Researcher: The target is a DUF1330 domain-containing protein from Betaproteobacteria. Its site is a mostly helical surface, and the binder is an antibody Fv.

Target: MAAYLVVDTLLDNPERYEQYKLRAKPLVEQYGGEYLARGGNMTLKETDLWTPSRLVLIRFPDAETANRFYDSAEYQEVLQISKKSARRTMIVLEGL

Starting Fv: VH: QVQLQQSGPRLVRPSQTLSLTCAISGDSVSSSAYYWSWIRQSPSRGLEWLGRTFIAISVYNDYAVSVKSRITVNPDTSRNQFTLQLNSVTPEDTALYYCARQNLLSAGSILDYWGQGTLVTVSS VL: QSALTQPASVSGSPGQSITISCTGTSSFNIGDNPVTWYQQHPDKAPKVLLYYYDKRPSGVSSRFSGSKSGNTASLTISGLQAEDQADYHCSSLDDSDDVVFGGGTKLTVL

Predicted structure:
């Protein structure tokens, strides 16, 4: 059962966040993640709960794999760049 | 100081494999801070990024769509170098080939150190 | 066909200012992707002049400045000098983080 990493990002320092993006992509893909959307254009329909800024959607083979990616030493090191350059909501969402 | 020294044959016949080597000094091909890229330059196409290698958990490669079916870039940690192999070459592959370090720590991921360039002619 | 369009050539006299444009094509929108400018003298490898639109590495003259508006980035060279005669290349990253280049601009200082 596939799982989805859903990330909404408010960029505080876009230049520094670019470093995160470049280093994160290899790790995502080496864990079998597939980017389905990566900061694409959004047409907002309803925003009563929140207004997304920059959405990323990544499909993983399952939730366990998505969690292993997130908890990995390699990703946790790269994650520090995002913490210094952005504010994010990030969830693992199980698919159908 | 970081230096990239290129080597390899300058004349290759059509249908053969173009092979080039980039030796690194002052840095490590296994550094997590850098991609190691190949770029070529010709009068008709200008600068063209071909691909790169990076060592994360394992070897990670990205290749430009235009050459993806024919290209291999391999790091060699024991010799501190990386190679380009481009299969099934045609005269359209005649170009000045560069290796370069892509700095992931800089904003914009710049190509900050380049090799000296190798002009490769593909001719029958 | 380059993902980025640059004028093939520009010229100026010593002391003048010139601007080189770098515009995304129909196949590439710059968006929030970085733009880097490289200077290349004859028989030399390219060298970084500006990165992320307008940031200048240590050792690069303040005569080089950059900007970005919409789908166009610009390199401005003020106080032209003879040694500025070179090729100038813009580059960016596409959505897959592949490096893309403009076609290059030959600057002649007359």
């Amino acid at each position: 059962m596939a799982a989805y990493l859903v990330v909404d990002t408010l960029l505080d320092n876009p230049e520094r966040y670019e470093q995160y993006k470049l280093r994160a992509k290899p790790l995502v893909e080496q864990y079998g993640g597939e980017y389905l959307a990566r900061g694409g254009n959004m047409t907002l329909k309803e925003t009563d709960l929140w207004t997304p800024s920059r959405l990323v959607l990544i499909r993983f083979p399952d939730a366990e794999t998505a969690n292993r990616f997130y908890d990995s030493a390699e990703y946790q090191e790269v994650l520090q760049i995002s913490k210094k350059s952005a504010r994010r909501t990030m969830i693992v969402l199980e698919g159908l | 100081q970081v230096q990239l020294q290129q080597s390899g044959p300058r004349l290759v016949r059509p249908s053969q494999t173009l092979s080039l080597t980039c030796a690194i000094s002052g840095d490590s091909v296994s550094s997590s801070a850098y991609y190691w890229s190949w770029i070529r330059q010709s009068p008709s196409r200008g600068l063209e990024w071909l691909g790169r290698t990076f060592i994360a958990i394992s070897v990670y490669n990205d290749y430009a769509v235009s050459v993806k079916s024919r290209i291999t870039v391999n790091p060699d940690t024991s010799r501190n170098q990386f190679t380009l192999q481009l299969n099934s070459v045609t005269p359209e592959d005649t170009a000045l080939y560069y290796c370069a370090r892509q700095n992931l720590l800089s904003a914009g991921s710049i190509l900050d150190y380049w090799g000296q360039g190798t002009l490769v002619t593909v001719s029958s | 066909q380059s993902a980025l369009t640059q004028p093939a050539s520009v010229s100026g006299s010593p002391g003048q200012s010139i601007t080189i444009s770098c515009t995304g094509t129909s196949s590439f929108n710059i968006g929030d992707n970085p733009v880097t400018w490289y200077q290349q003298h004859p028989d030399k490898a390219p060298k970084v002049l500006l990165y992320y639109y307008d940031k200048r590495p240590s050792g690069v003259s303040s005569r080089f400045s950059g900007s970005k508006s919409g789908n166009t980035a610009s390199l401005t060279i003020s106080g032209l000098q003879a040694e500025d005669q070179a090729d100038y290349h813009c580059s960016s990253l596409d959505d897959s983080d592949d490096v893309v280049f403009g076609g290059g601009t030959k600057l002649t200082v007359l």

How do they meet?

Modeller: Every structure and binding change here is computed from modelled interfaces, not measured. Numbering is sequential along each chain; binder residues carry VH or VL, and unprefixed residues are the target's. CDR-H2 covers P26 through Y31, CDR-H3 lies along E15 to R23, and VL reaches E15, E18, L22 and R38. Each step modifies the reference, the best design so far.

Researcher: True or false: VH F54P, VH I57V and VL D97N would cost predicted binding.

Modeller: True, a large loss is predicted. In the reference, VH F54 rests on P26, VH I57 meets L27, Y31 and E74, and VL D97 forms a salt bridge with R38. The variant has no reliable pose, so lost packing and charge pairing are only possible explanations.

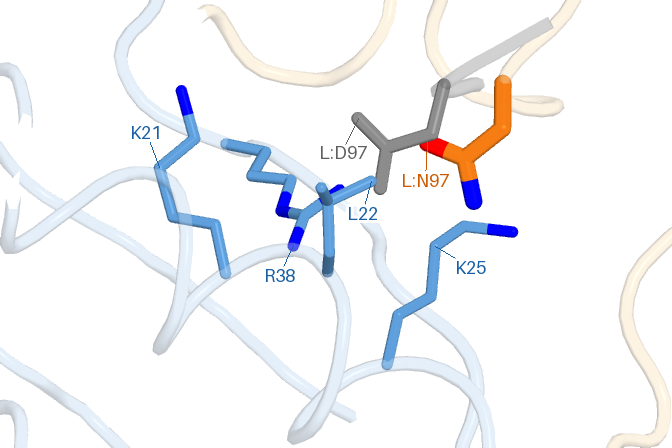
VL D97N near K25 and R38, with the old side chain gray, the new orange and target residues blue. Throughout, dashed lines are the polar contacts of just the one model drawn; a bond that most other predictions lack is treated as absent in the text.

Researcher: Do VH F54L, VH A56Q and VH S106I make the modelled binder stickier?

Modeller: Yes, far stickier in the prediction, and this becomes the reference. VH L54 keeps the P26 contact, VH Q56 settles against L27, which alanine only grazed, and VH I106 stays peripheral. Better fit along the helix may outweigh the polar contacts lost elsewhere, though no substitution is isolated.

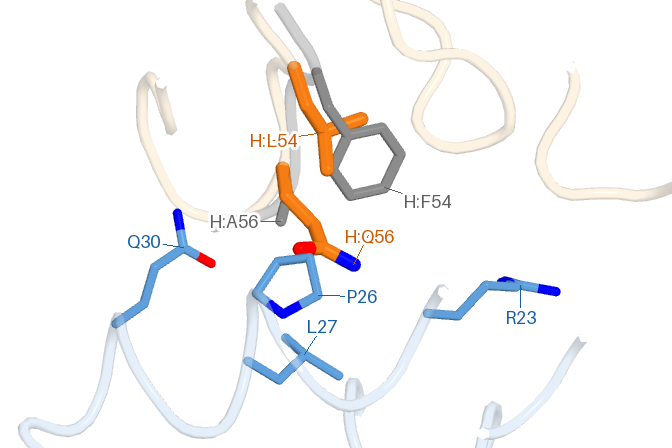
VH A56Q and VH F54L beside P26, L27 and Q30.

Researcher: Would one anticipate weaker binding with VH A107Y, VH S109Y and VL K55Y?

Modeller: Yes, weaker binding is anticipated. VH Y107 reaches R16 as well as E15, but VH Y109 loosens the contact with L22, and VL Y55 gives up the E15 salt bridge. The rings may be too bulky for this part of CDR-H3.

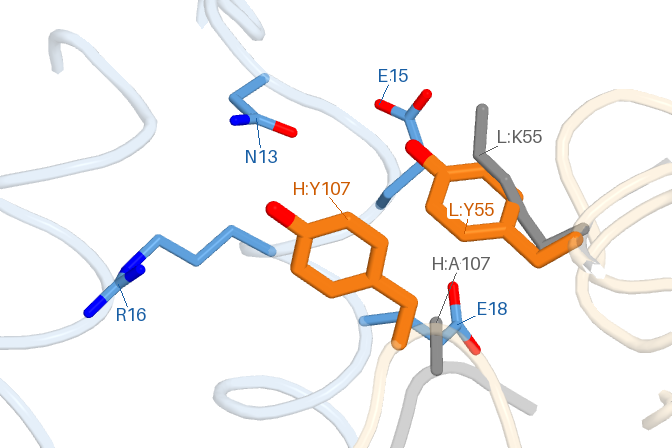
VH A107Y and VL K55Y near E15 and R16.

Researcher: True or false: VH L104H, VH S109K and VL Y51N would reduce predicted binding.

Modeller: True, predicted binding falls sharply. VH L104 and VH S109 originally lie against L22, while VL Y51 skims E15. Histidine and lysine may suit that hydrophobic leucine poorly, but the variant cannot be placed confidently.

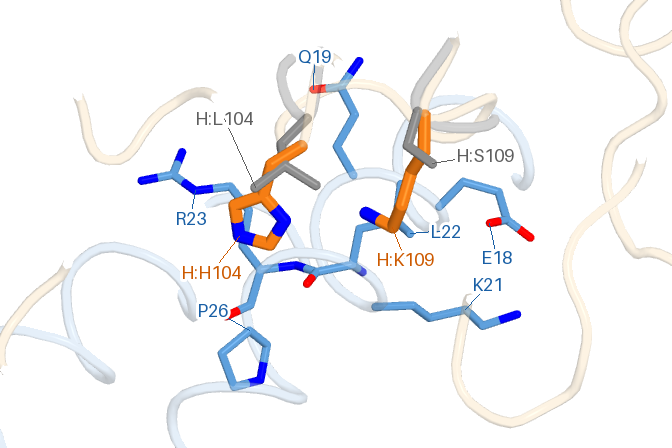
VH L104H and VH S109K overlaid on the reference pose near L22 and R23.

Researcher: Is the model stickier with VH I57Y, VH A107T and VL D97Y?

Modeller: No, it is predicted to be far less sticky. Larger side chains replace those meeting Y31, E74 and E15, and the charge paired with R38 disappears. Crowding is plausible, though there is no dependable pose to show it.

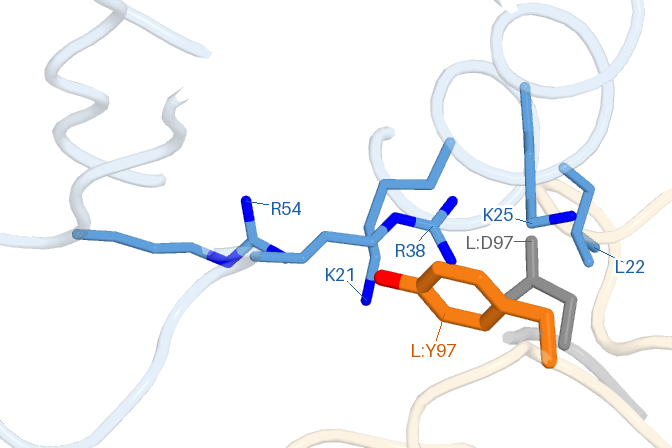
VL D97Y overlaid on the reference pose near L22, K25 and R38.

Researcher: Would one expect VH S58G, VH L111F and VL D95Q to weaken binding?

Modeller: No, better binding is expected, and all three carry forward. VH G58 and VL Q95 keep their backbone hydrogen bonds to Q30 and R38 respectively, and VH 111 has no steady target contact either way. VH Q56 gains a hydrogen bond to Q30 and VL Y52 meets E18, so the benefit may be indirect.

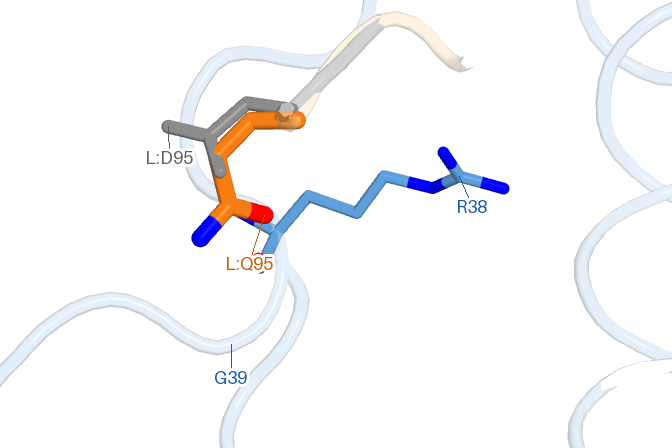
VL D95Q beside R38 and G39.

Researcher: True or false: VH Y60F, VH L104V and VL S96R would cost computed binding.

Modeller: True, computed binding drops. VH F60 preserves the ring's packing but lacks the hydroxyl that bonded to K25 and E29. The shorter VH V104 scarcely reaches R23, and VL R96 loses a backbone hydrogen bond to K25. Any of these could contribute.

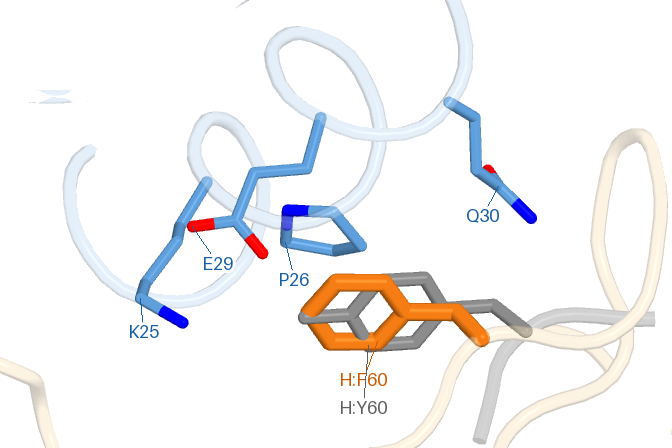
VH Y60F beside K25, P26, E29 and Q30.

Researcher: Do VH Q56H, VH A107G and VL Q95D increase predicted stickiness?

Modeller: No, the prediction is far less sticky. VH H56 keeps L27 but loses the Q30 hydrogen bond, and VH G107 lacks the methyl that rested against E15. VL D95 still bonds to R38 through the backbone, so the visible losses at these positions are in VH.

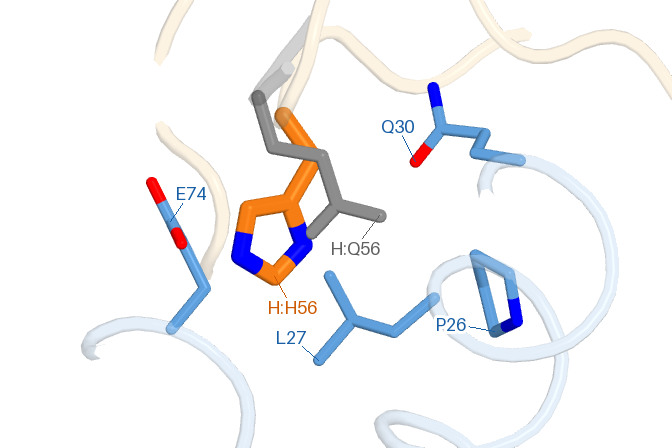
VH Q56H near L27 and Q30.

Researcher: Would one anticipate poorer binding from VH Y60R, VH G108S and VL L93R?

Modeller: Yes, much poorer binding is anticipated. VH R60 pairs with E29 but sits near positive K25 and abandons tyrosine's packing against Q30. VL R93 likewise pairs with E18 while approaching K21, and VH S108 stays marginal. Repulsion may offset both new salt bridges.

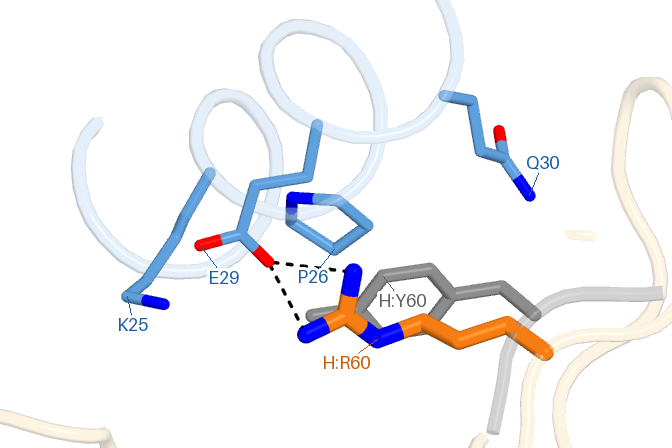
VH Y60R near K25, P26 and E29.

Researcher: True or false: VH Y35F, VH L104V and VH I106S would lower modelled binding.

Modeller: True, modelled binding weakens. VH F35 gains contact with P26, but VH V104 shifts from R23 to L22, and VH S106 loses a faint touch on L22. CDR-L3 also loses contacts with K25, suggesting the disturbance spreads across the interface.

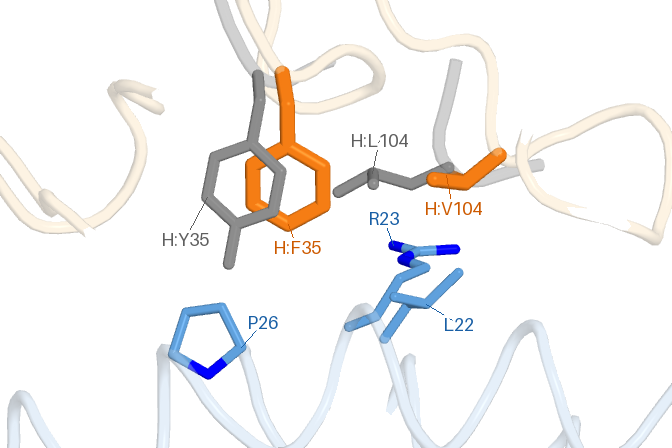
VH L104V and VH Y35F beside L22, R23 and P26.

Researcher: Do VH Y35L, VH I57Y and VL D97G make the model stickier?

Modeller: No, far less sticky is the prediction. VH Y57 hydrogen-bonds to E77 but leaves L27 and Y31, and VL G97 forfeits the R38 salt bridge and packing against L22 and K25. VH L35 stays peripheral. The new polar contacts apparently cannot compensate.

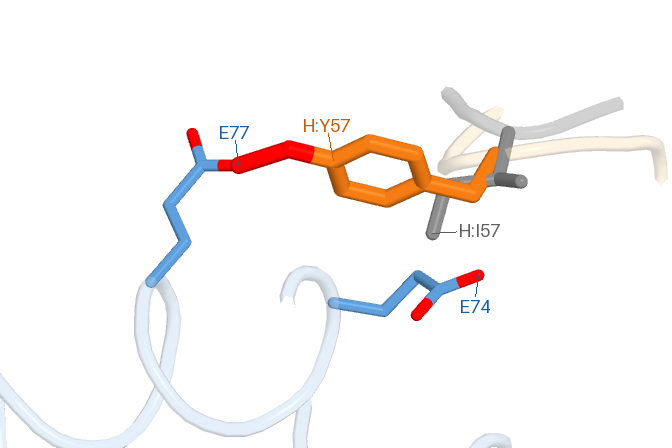
VH I57Y near E74 and E77, with the old binder overlaid on the new pose.

Researcher: Would one expect weaker binding with VH Y60N, VH L105P and VH I106V?

Modeller: Yes, far weaker binding is expected. Asparagine removes the ring covering P26, E29 and Q30, and proline could distort the backbone where VH L105 bonds to Q19. VH I106 only brushed L22. Without a trustworthy pose, these reasons remain conjecture.

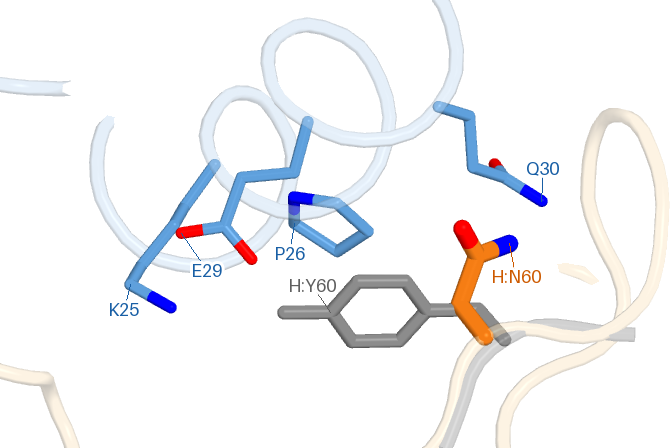
VH Y60N overlaid on the reference pose near K25, P26 and E29.

Researcher: True or false: VH Y35F, VH G58R and VH L104N would sacrifice predicted binding.

Modeller: True, a loss is predicted. VH F35 and VH R58 add packing against P26 and Q30 respectively, but VH N104 lets go of R23. A short polar amide may be a poor replacement for leucine against the arginine's hydrocarbon stem.

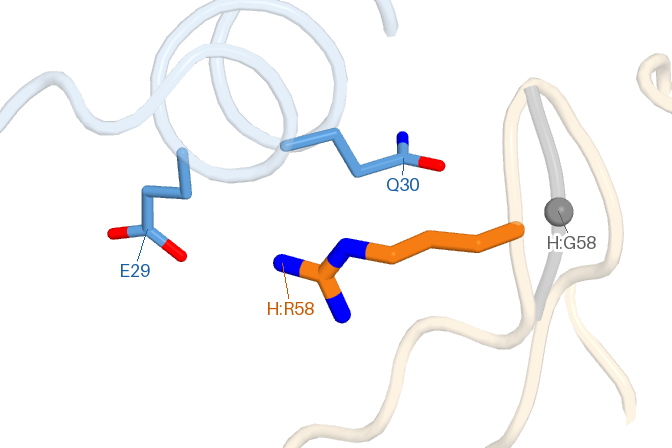
VH G58R beside E29 and Q30.

Researcher: Does VH S109G alone make the modelled binder stickier?

Modeller: Yes, it is predicted to be stickier and becomes the reference. Serine and glycine both just graze L22, but VH A107 now also meets E18. This substitution earns the credit alone, perhaps because glycine's small size and flexibility let CDR-H3 settle closer.

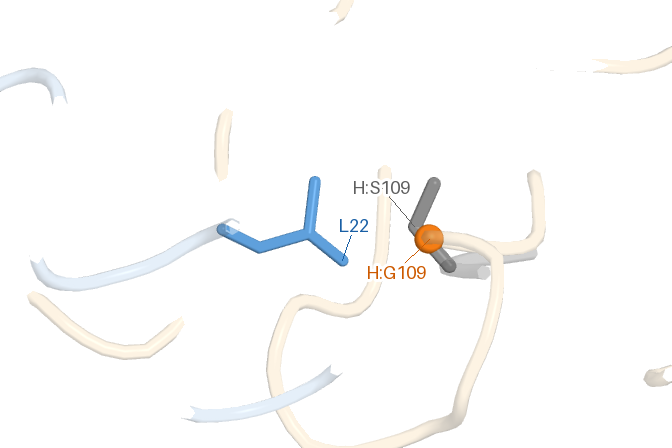
VH S109G beside L22.

Researcher: Would one anticipate weaker binding from VH S32N, VH Y35F and VL Y51T?

Modeller: No, comparable binding is anticipated, and the reference stays. VH N32 still skims R23, VH F35 gains P26, and VL T51 drops a faint E15 contact. The bonds from VH Y60 and VH D62 to K25 also vanish, suggesting they are dispensable here.

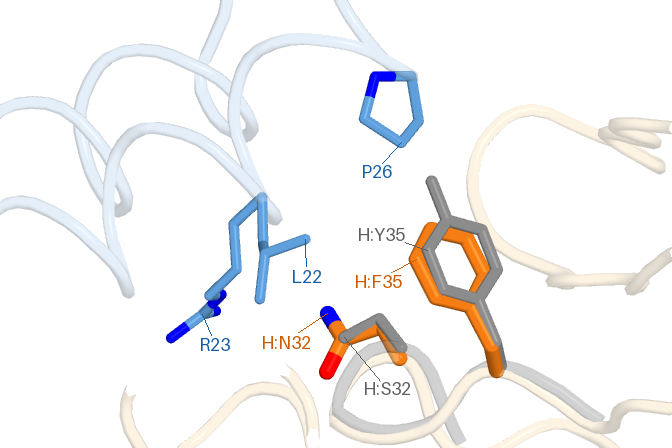
VH Y35F and VH S32N near L22, R23 and P26.

Researcher: True or false: VH S32V, VH Y35M and VL K55S would cost computed binding.

Modeller: False; computed binding is retained, leaving the reference unchanged. VH V32 remains marginal, VH M35 leans on P26, and VL S55 loses the E15 salt bridge. That bridge may be worth little, or the added packing may balance its loss.

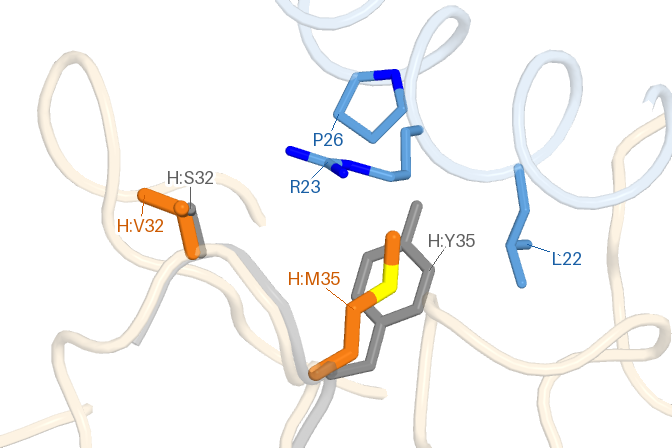
VH Y35M and VH S32V near L22, R23 and P26.

Researcher: Is predicted stickiness higher with VH L54V, VH Y60V and VL D97N?

Modeller: No, the prediction is less sticky. VH V54 keeps P26, but VH V60 loses tyrosine's contacts with K25 and E29. VL N97 trades the R38 salt bridge for hydrogen bonds to R38 and the K21 backbone. Shorter reach and lost charge could both matter.

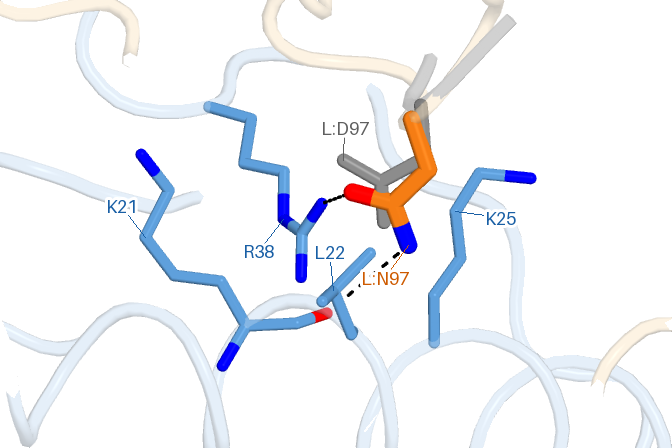
VL D97N beside K21, L22, K25 and R38.

Researcher: Would one expect poorer binding with VH Y60R, VH G108T and VL Y51K?

Modeller: Yes, much poorer binding is expected. VH R60 again exchanges tyrosine's broad contact for an E29 salt bridge close to K25, and VH Q56 loses Q30. VH T108 and VL K51 hardly touch the target, although replacing glycine could strain the loop.

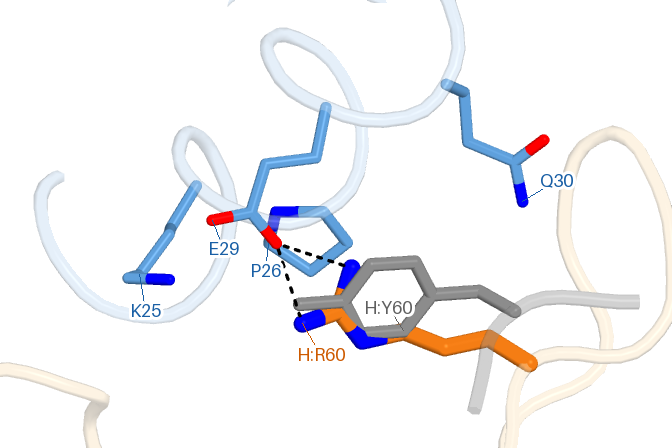
VH Y60R beside K25, E29 and Q30.

Researcher: Which design ranks best overall?

Modeller: The one carrying VH F54L, VH A56Q, VH S58G, VH S106I, VH S109G, VH L111F and VL D95Q. It is predicted to bind far better than the start, with a confidently modelled interface.

Its sequence: VH: QVQLQQSGPRLVRPSQTLSLTCAISGDSVSSSAYYWSWIRQSPSRGLEWLGRTLIQIGVYNDYAVSVKSRITVNPDTSRNQFTLQLNSVTPEDTALYYCARQNLLIAGGIFDYWGQGTLVTVSS VL: QSALTQPASVSGSPGQSITISCTGTSSFNIGDNPVTWYQQHPDKAPKVLLYYYDKRPSGVSSRFSGSKSGNTASLTISGLQAEDQADYHCSSLDQSDDVVFGGGTKLTVL

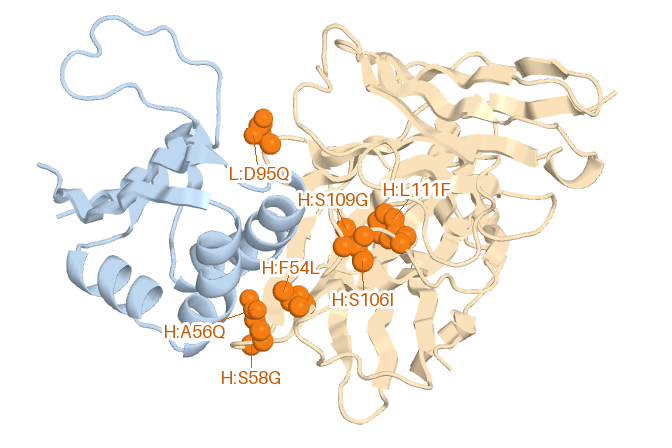
The final complex, target pale blue and binder pale orange, with side chains that differ from the start as orange spheres.

Researcher: What does this target want from a binder?

Modeller: The predictions favor hydrophobic packing along the helix, edged by polar bonds. In CDR-H2, that means VH L54 on P26, VH I57 against L27 and Y31, the VH Q56 amide at Q30, and the ring and hydroxyl of VH Y60 spanning P26 to E29. Elsewhere they favor leucine at VH 104 against R23, a backbone bond from VH L105 to Q19, small residues at VH 107 to 109, and acidic VL D97 facing R38.

VH 32, VH 35 and VL 55 appear more tolerant. The predictions disfavor arginines beside the target's lysines, tyrosine at VH 57, and replacing VH Y60, VH L104 or VL D97. Only glycine at VH 109 is isolated, so the other preferences are inferred from combined substitutions.